Biochemist: The target is the molecular chaperone DnaJ from Gammaproteobacteria: MKYLLSLLFIILLPGTVYGEDLGYAGYNKEGQSVGEKLSELKGDKSFNVYEQGGWTIASSQDGVMYSFTPENHPAHPAYVERRVIEREGAVYIDMSARCGASKAACDDLVRSFQELNKKIIQNMGG

The starting nanobody, numbered sequentially rather than by an antibody scheme, is: QVQLVESGGGLVQAEGSLRLSCLVSGDNSNFFFSGWYRQAPGKQREFVARIAMLGLTKYADSVRGRFTISKDNSKKTLYLQMGSLQPEDTAVYYCRLLGENDYWGQGTQVTVSS

Here is the predicted structure of the unmutated complex.
Amino acid sequence: MKYLLSLLFIILLPGTVYGEDLGYAGYNKEGQSVGEKLSELKGDKSFNVYEQGGWTIASSQDGVMYSFTPENHPAHPAYVERRVIEREGAVYIDMSARCGASKAACDDLVRSFQELNKKIIQNMGG
Amino acid sequence: QVQLVESGGGLVQAEGSLRLSCLVSGDNSNFFFSGWYRQAPGKQREFVARIAMLGLTKYADSVRGRFTISKDNSKKTLYLQMGSLQPEDTAVYYCRLLGENDYWGQGTQVTVSS
Repeated sequence: MKYLLSLLFIILLPGTVYGEDLGYAGYNKEGQSVGEKLSELKGDKSFNVYEQGGWTIASSQDGVMYSFTPENHPAHPAYVERRVIEREGAVYIDMSARCGASKAACDDLVRSFQELNKKIIQNMGG
Repeated sequence: QVQLVESGGGLVQAEGSLRLSCLVSGDNSNFFFSGWYRQAPGKQREFVARIAMLGLTKYADSVRGRFTISKDNSKKTLYLQMGSLQPEDTAVYYCRLLGENDYWGQGTQVTVSS
């Protein structure tokens, strides 16, 4: 009984993420879980949803891309949101992440995408 | 899985024009960059042109003003319009899509006779 009440109380803690608050909240500003965000994007006609390498990708033509972890990923469930910004002759990739796993798994996920984004910008040619 | 098929290469006289096409097949997504590269015999592959996801373009100095890169997302096709062609433009031309993965086509030959 106490553990069931404790689990419900943990779920209802406003402004607090479980584990350390490292900016990897399990819920976004709208209160959505990772799975709820994926369901929203699957219903959004501006997003093309497809699978690649076990990941679920949702991308839009206005430069927004979500990458959802596969079930066997150490950070699962998580996603990385990237937004392409093209201005004044330059291209930038803004990124945010939602990851409710361990700090180490979430840090590794974010670091891997930061490295990927850097590689993309460095290798874009010209 | 994504595959790239180039077409539109061939033999053309100097000052002529060609349009290269790159058809993208497989699960469709926006890539961060799409572009064209070329390799002349005995030379390293070199950058020709790129177009970013939202349309920002860049050209190698050697082709700027003569070549135009574009894309048509509805047809899943990347284009290179090549004008004022010169013998030094003779090369195998490759299309490239760069996103989470880096995809290359198998190339199309462009030969510019004097």

Structural biologist: Every structure and binding outcome here is a computer prediction, not a measurement.

Biochemist: In the first trial, how does isoleucine in place of the binder's Leu54 change affinity for the target?

Structural biologist: It probably lowers it sharply. In CDR2, Leu54 lies against the target's Asp62 and Glu86, with a backbone hydrogen bond to the latter. Isoleucine shifts toward the target's Val84 and Ile85 and loses that bond, while the binder's Ala52 and Met53 also let go of Glu86. Branching so near the backbone may distort this loop.

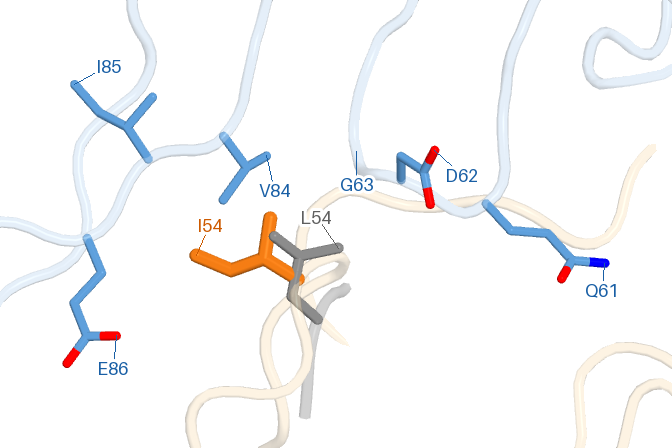
Isoleucine in place of Leu54, with the old side chain gray, the new one orange, and target residues including Asp62, Val84 and Glu86 blue. Throughout, dashed lines are the polar contacts of just the one model drawn; a bond that most other predictions lack is treated as absent in the text.

Biochemist: Assume we introduce glycine in place of Phe32 and tyrosine in place of Phe33. Is binding predicted to drop?

Structural biologist: Yes, it's predicted to drop steeply. These CDR1 rings cover a largely hydrophobic target surface: Phe32 meets Met65, Arg82, Val84, Ile93 and Ile120, and Phe33 meets Val91, Ile120, Ile121 and Met124. The variant docks differently, with glycine grazing the target's Leu116 and tyrosine hydrogen-bonding to its Asn123. Lost hydrophobic burial is the likely cost, though the replacements can't be separated.

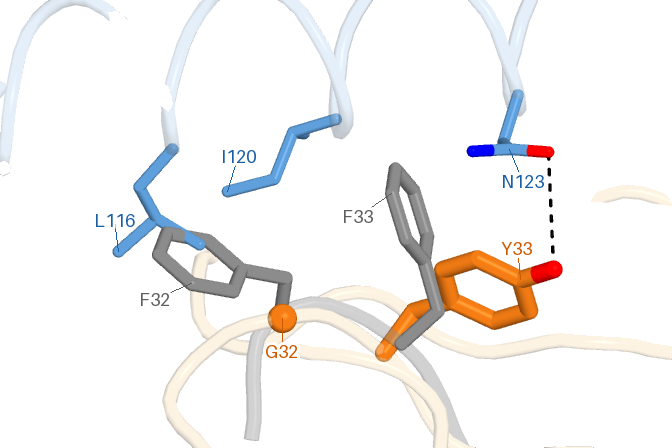
Glycine and tyrosine in place of Phe32 and Phe33, with the old binder laid onto the new pose, near the target's Leu116, Ile120 and Asn123.

Biochemist: True or false: relative to the running best, glycine in place of Asn30 with tryptophan in place of Phe33 would favor binding.

Structural biologist: False; predicted binding weakens. In CDR1, position 30 trades a hydrogen bond to the target's Ser60 backbone for one to its Tyr50. Tryptophan keeps the target's Val91 and Met124 but loses Ile120 and Ile121. The larger ring may fit poorly against that helix, although the glycine could contribute.

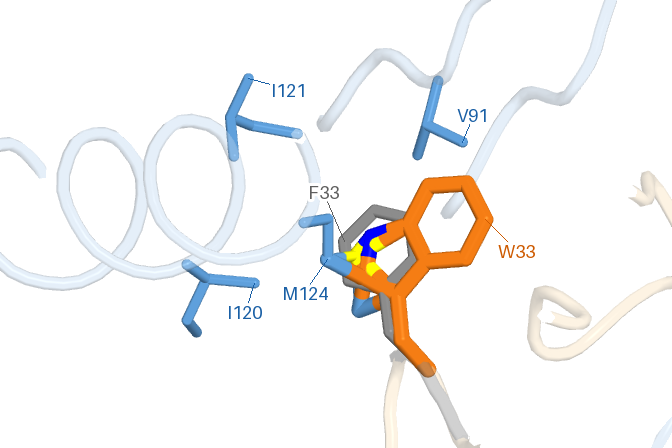
Tryptophan in place of Phe33, with the target's Val91, Ile120, Ile121 and Met124.

Biochemist: How do leucine in place of Phe33 and valine in place of Leu98 change affinity?

Structural biologist: They probably lower it. Leucine reaches only the target's Asn123 and Met124, and the CDR3 valine just brushes the target's Ile120 and Asn123, where Leu98 rests. Both remain hydrophobic, so the likely trouble is that they are too small to cover the helix.

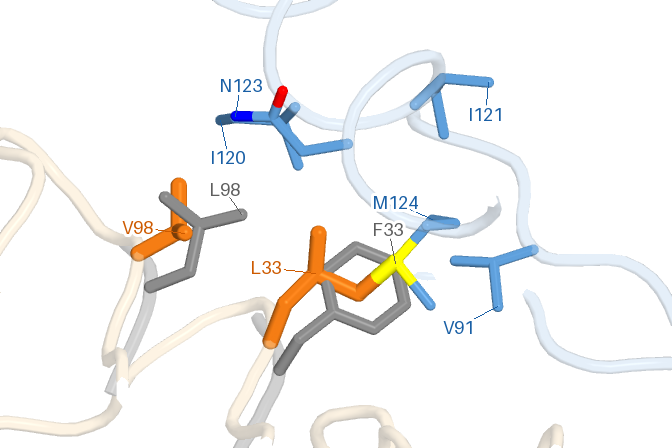
Leucine in place of Phe33 and valine in place of Leu98, with the target's Ile120, Asn123 and Met124.

Biochemist: Suppose leucine goes in place of both Phe32 and Gly99. Is binding predicted to drop?

Structural biologist: No, it's predicted to stay about level. Leu32 keeps the target's Arg82 and Val84 but gives up Met65, Ile93 and Ile120. In CDR3, where glycine hardly makes contact, Leu99 reaches the target's Gln52, Ile57 and Met65, and its backbone bonds to Arg82. A gain may be offsetting a loss. The starting design remains the running best.

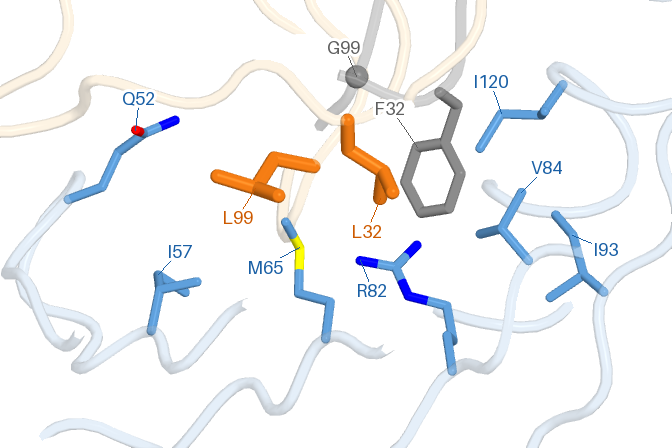
Leucine in place of both Phe32 and Gly99, with the target's Gln52, Ile57, Met65, Arg82 and Val84.

Biochemist: True or false: proline in place of Ala52 would favor binding.

Structural biologist: False; it's predicted to disfavor it strongly. The binder's Ala52, in CDR2, sits against the target's Glu86, and the variant has no reliable docked position. Proline restricts the backbone and removes an amide hydrogen, which may disrupt the loop.

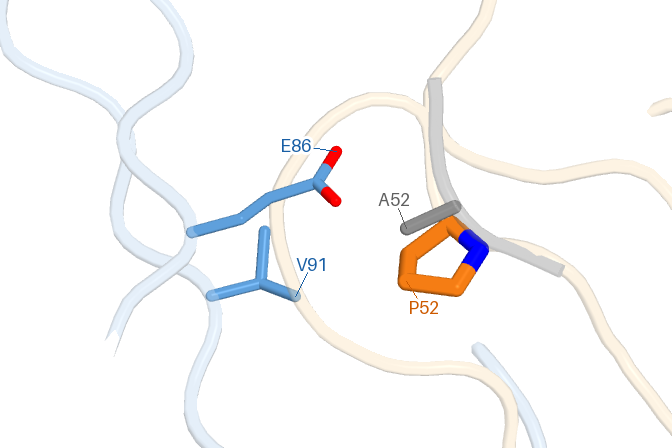
Proline in place of Ala52, laid onto the earlier design's pose, with the target's Glu86 and Val91.

Biochemist: What happens to affinity with arginine in place of Gly55 and tyrosine in place of Leu56?

Structural biologist: It probably falls a long way. Both original CDR2 residues hydrogen-bond through their backbones to the target's Glu86, and Leu56 also touches its Gly89 and Ala90. The variant can't be placed with confidence. Perhaps the turn needs glycine's flexibility or has no room for bulky side chains.

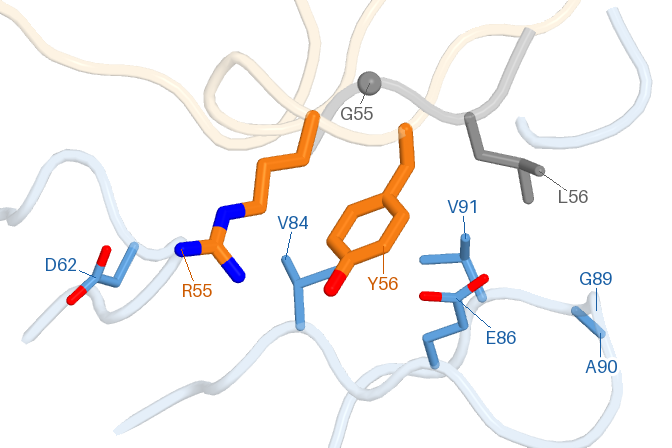
Arginine in place of Gly55 and tyrosine in place of Leu56, with the target's Glu86, Gly89 and Ala90.

Biochemist: Assume aspartate in place of Glu100. Is binding predicted to drop?

Structural biologist: No, it's predicted to rise, and this becomes the running best. Either acid at this CDR3 position forms a salt bridge with the target's Arg82 and leans on its Leu116. Elsewhere, the binder's Asn28 takes over from Ser29 against the target's Tyr50. A shorter side chain may hold the bridge with less loss of freedom, but the contacts alone don't explain the gain.

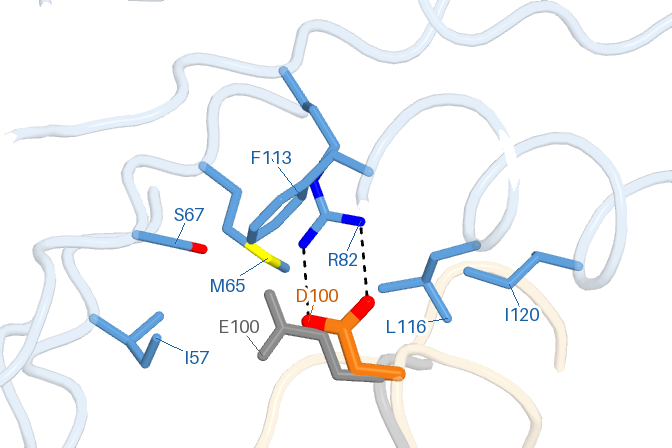
Aspartate in place of Glu100, with the target's Arg82 and Leu116.

Biochemist: True or false: with Asp100 carried forward, threonine in place of Asn28 would favor binding.

Structural biologist: False; predicted binding is essentially unaffected. In CDR1, Asn28 hydrogen-bonds to the target's Asn48 and rests on its Tyr50. Threonine makes no lasting contact, but the binder's Ser29 picks up a bond to Asn48, possibly compensating.

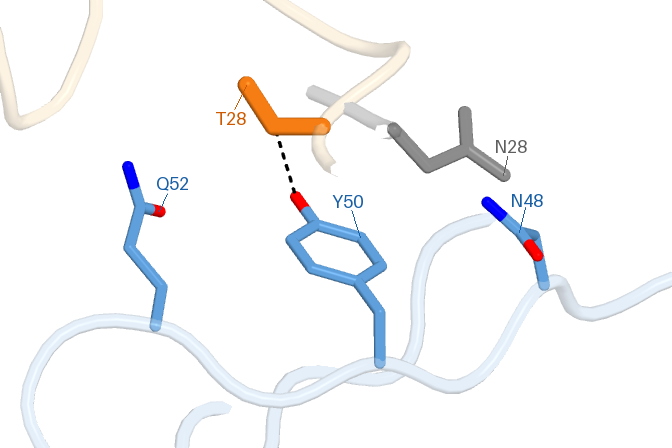
Threonine in place of Asn28, with the target's Asn48, Tyr50 and Gln52.

Biochemist: How does aspartate in place of Asn28 change affinity?

Structural biologist: It probably leaves it about the same. Aspartate stays against the target's Tyr50 and hydrogen-bonds to it instead of Asn48. This position seems to tolerate different small polar residues, and neither replacement is kept.

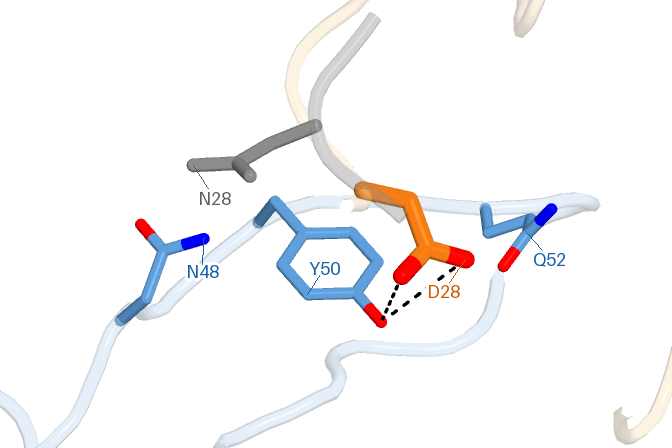
Aspartate in place of Asn28, with the target's Asn48, Tyr50 and Gln52.

Biochemist: With isoleucine in place of Leu56, is binding expected to fall?

Structural biologist: No, it's expected to hold steady. Isoleucine keeps the backbone bond to the target's Glu86 and still touches Glu86 and Gly89. It loses the target's Ala90, apparently at little cost. The running best keeps leucine.

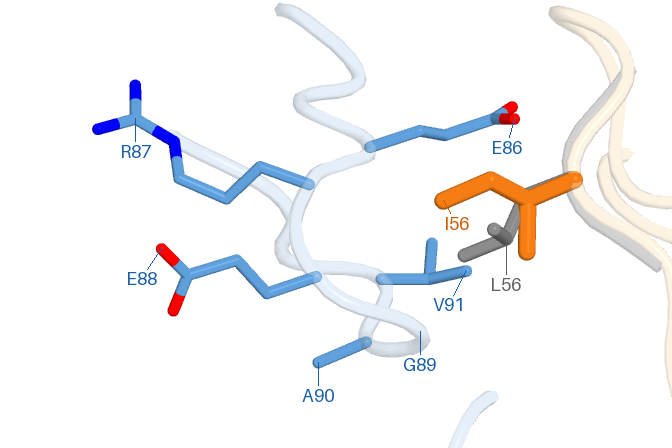
Isoleucine in place of Leu56, with the target's Glu86, Gly89 and Ala90.

Biochemist: True or false: lysine in place of Arg50 with serine in place of Gly99 would favor binding.

Structural biologist: False; the pair is predicted to weaken it. In CDR2, Arg50 lies on the target's Met124 and bonds to its Gly125 backbone. Lysine keeps Met124 but bonds to the Asn123 backbone instead, and the binder's framework Phe47 loses the target's Gly125 and Gly126. Serine, like glycine, makes only glancing contact. A looser hold on the target's tail may be responsible, but neither replacement is tested alone.

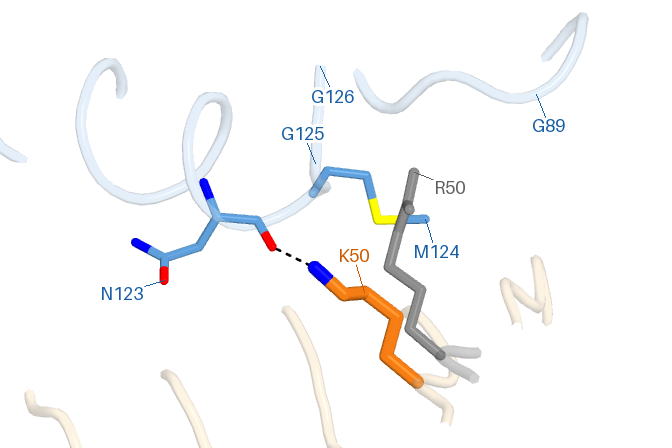
Lysine in place of Arg50, with the target's Asn123, Met124, Gly125 and Gly126.

Biochemist: What does serine in place of Phe33 do to affinity?

Structural biologist: It probably lowers it. The pose changes, and the ring's hydrophobic contacts give way to a hydrogen bond with the target's Asn123. This trial isolates position 33, and suggests that a small polar group can't make up for the buried ring.

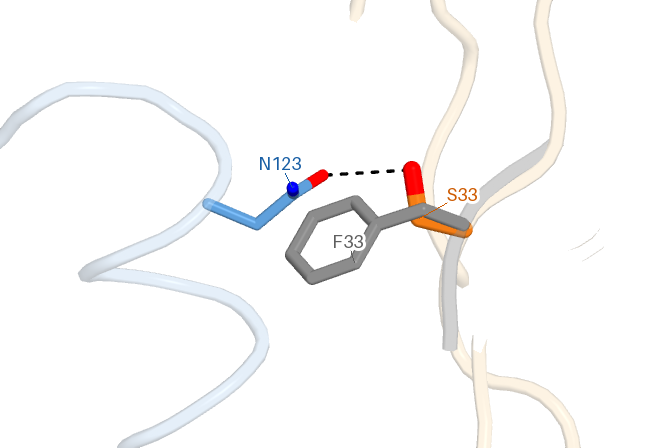
Serine in place of Phe33, with the old binder laid onto the new pose, beside the target's Asn123.

Biochemist: Assume glycine in place of Asn30 and glutamate in place of Leu54. Is binding predicted to drop?

Structural biologist: No, it's predicted to rise, and both join the running best. Beforehand, Asn30 hydrogen-bonds to the target's Tyr50 and Ser59, which glycine only skims. Glu54 leaves the target's Asp62 and Glu86, plausibly through charge repulsion, and settles against its Val84, which the binder's Phe33 now reaches too. The contacts don't readily explain the gain, and neither replacement can take sole credit. The binder's Ala52 and Met53 lose Glu86 here as in the first trial, so that loss alone is unlikely to explain the earlier drop.

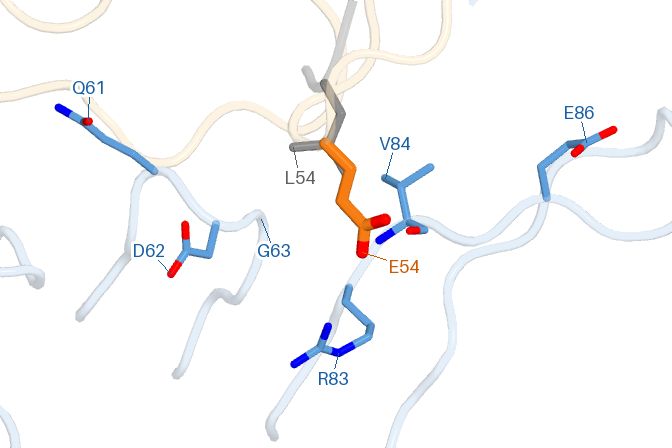
Glutamate in place of Leu54, with the target's Asp62, Val84 and Glu86.

Biochemist: True or false: relative to that running best, serine in place of Leu56 with threonine in place of Gly99 would favor binding.

Structural biologist: False; computed binding is about the same, and neither is kept. Serine largely gives up leucine's contact with the target's Glu86, while threonine, like glycine, scarcely reaches its Ile120. The binder's Met53 gains contact with the target's Val84, and the binder's Lys58 bonds to the target's Gly126 backbone, perhaps balancing the loss.

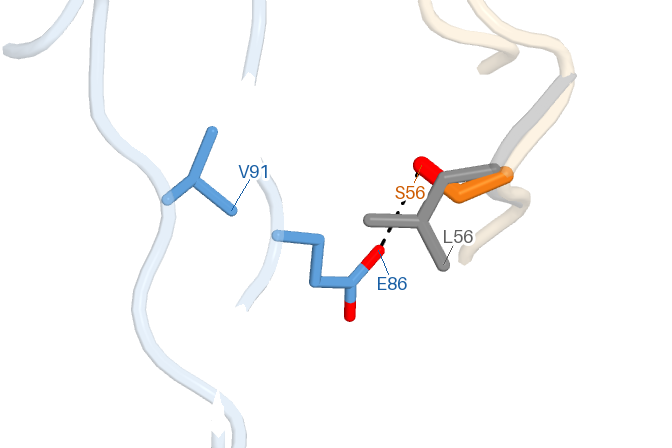
Serine in place of Leu56, with the target's Glu86 and Val91.

Biochemist: How do lysine in place of Met53 and threonine in place of Gly99 change affinity?

Structural biologist: They probably lower it greatly. In CDR2, Met53 touches the target's Gly63. Lysine keeps that contact, adds the target's Gln61 and bonds to its Ser60 backbone, while position 99 stays marginal, so the contacts don't account for the drop. Thr99 also appears in the previous, neutral trial, which casts suspicion on lysine, perhaps through the cost of partly burying a charge.

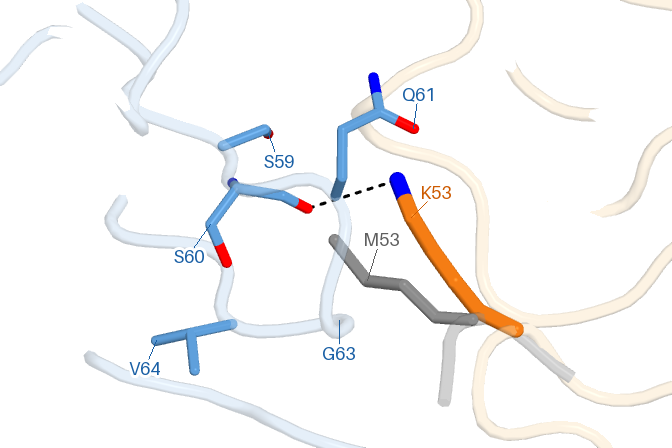
Lysine in place of Met53, with the target's Ser60, Gln61 and Gly63.

Biochemist: Which design is best overall?

Structural biologist: The one with glycine in place of Asn30, glutamate in place of Leu54 and aspartate in place of Glu100. It is predicted to bind far better than the start, with a confidently modelled interface. Its sequence is: QVQLVESGGGLVQAEGSLRLSCLVSGDNSGFFFSGWYRQAPGKQREFVARIAMEGLTKYADSVRGRFTISKDNSKKTLYLQMGSLQPEDTAVYYCRLLGDNDYWGQGTQVTVSS

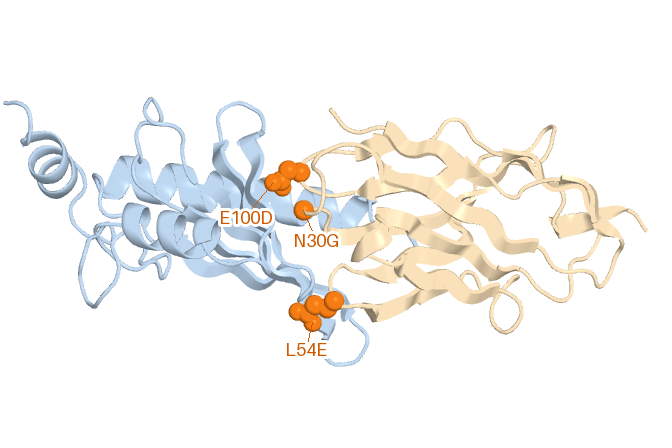
The whole final complex, with the target pale blue, the binder pale orange and the side chains that differ from the start as orange spheres.

Biochemist: What does this target want from a binder?

Structural biologist: The predictions favor a hydrophobic center, with the binder's Phe32 and Phe33 spanning the target's strands and helix around Val84, Val91, Ile120 and Met124, and the binder's Leu98 alongside. They favor aspartate over glutamate at position 100, facing the target's Arg82, and Gly30 with Glu54 as a pair. The binder's Phe47, Arg50 and Lys58 hold the target's tail, while positions 28 and 56 tolerate modest changes.

They disfavor serine at 33, proline at 52 and isoleucine at 54. Every trial replacing Phe33 lowers predicted binding, even with another aromatic ring. Glycine at 32, valine at 98, lysine at 50 or 53, and bulky residues at 55 and 56 also look risky, though that evidence comes only from paired replacements.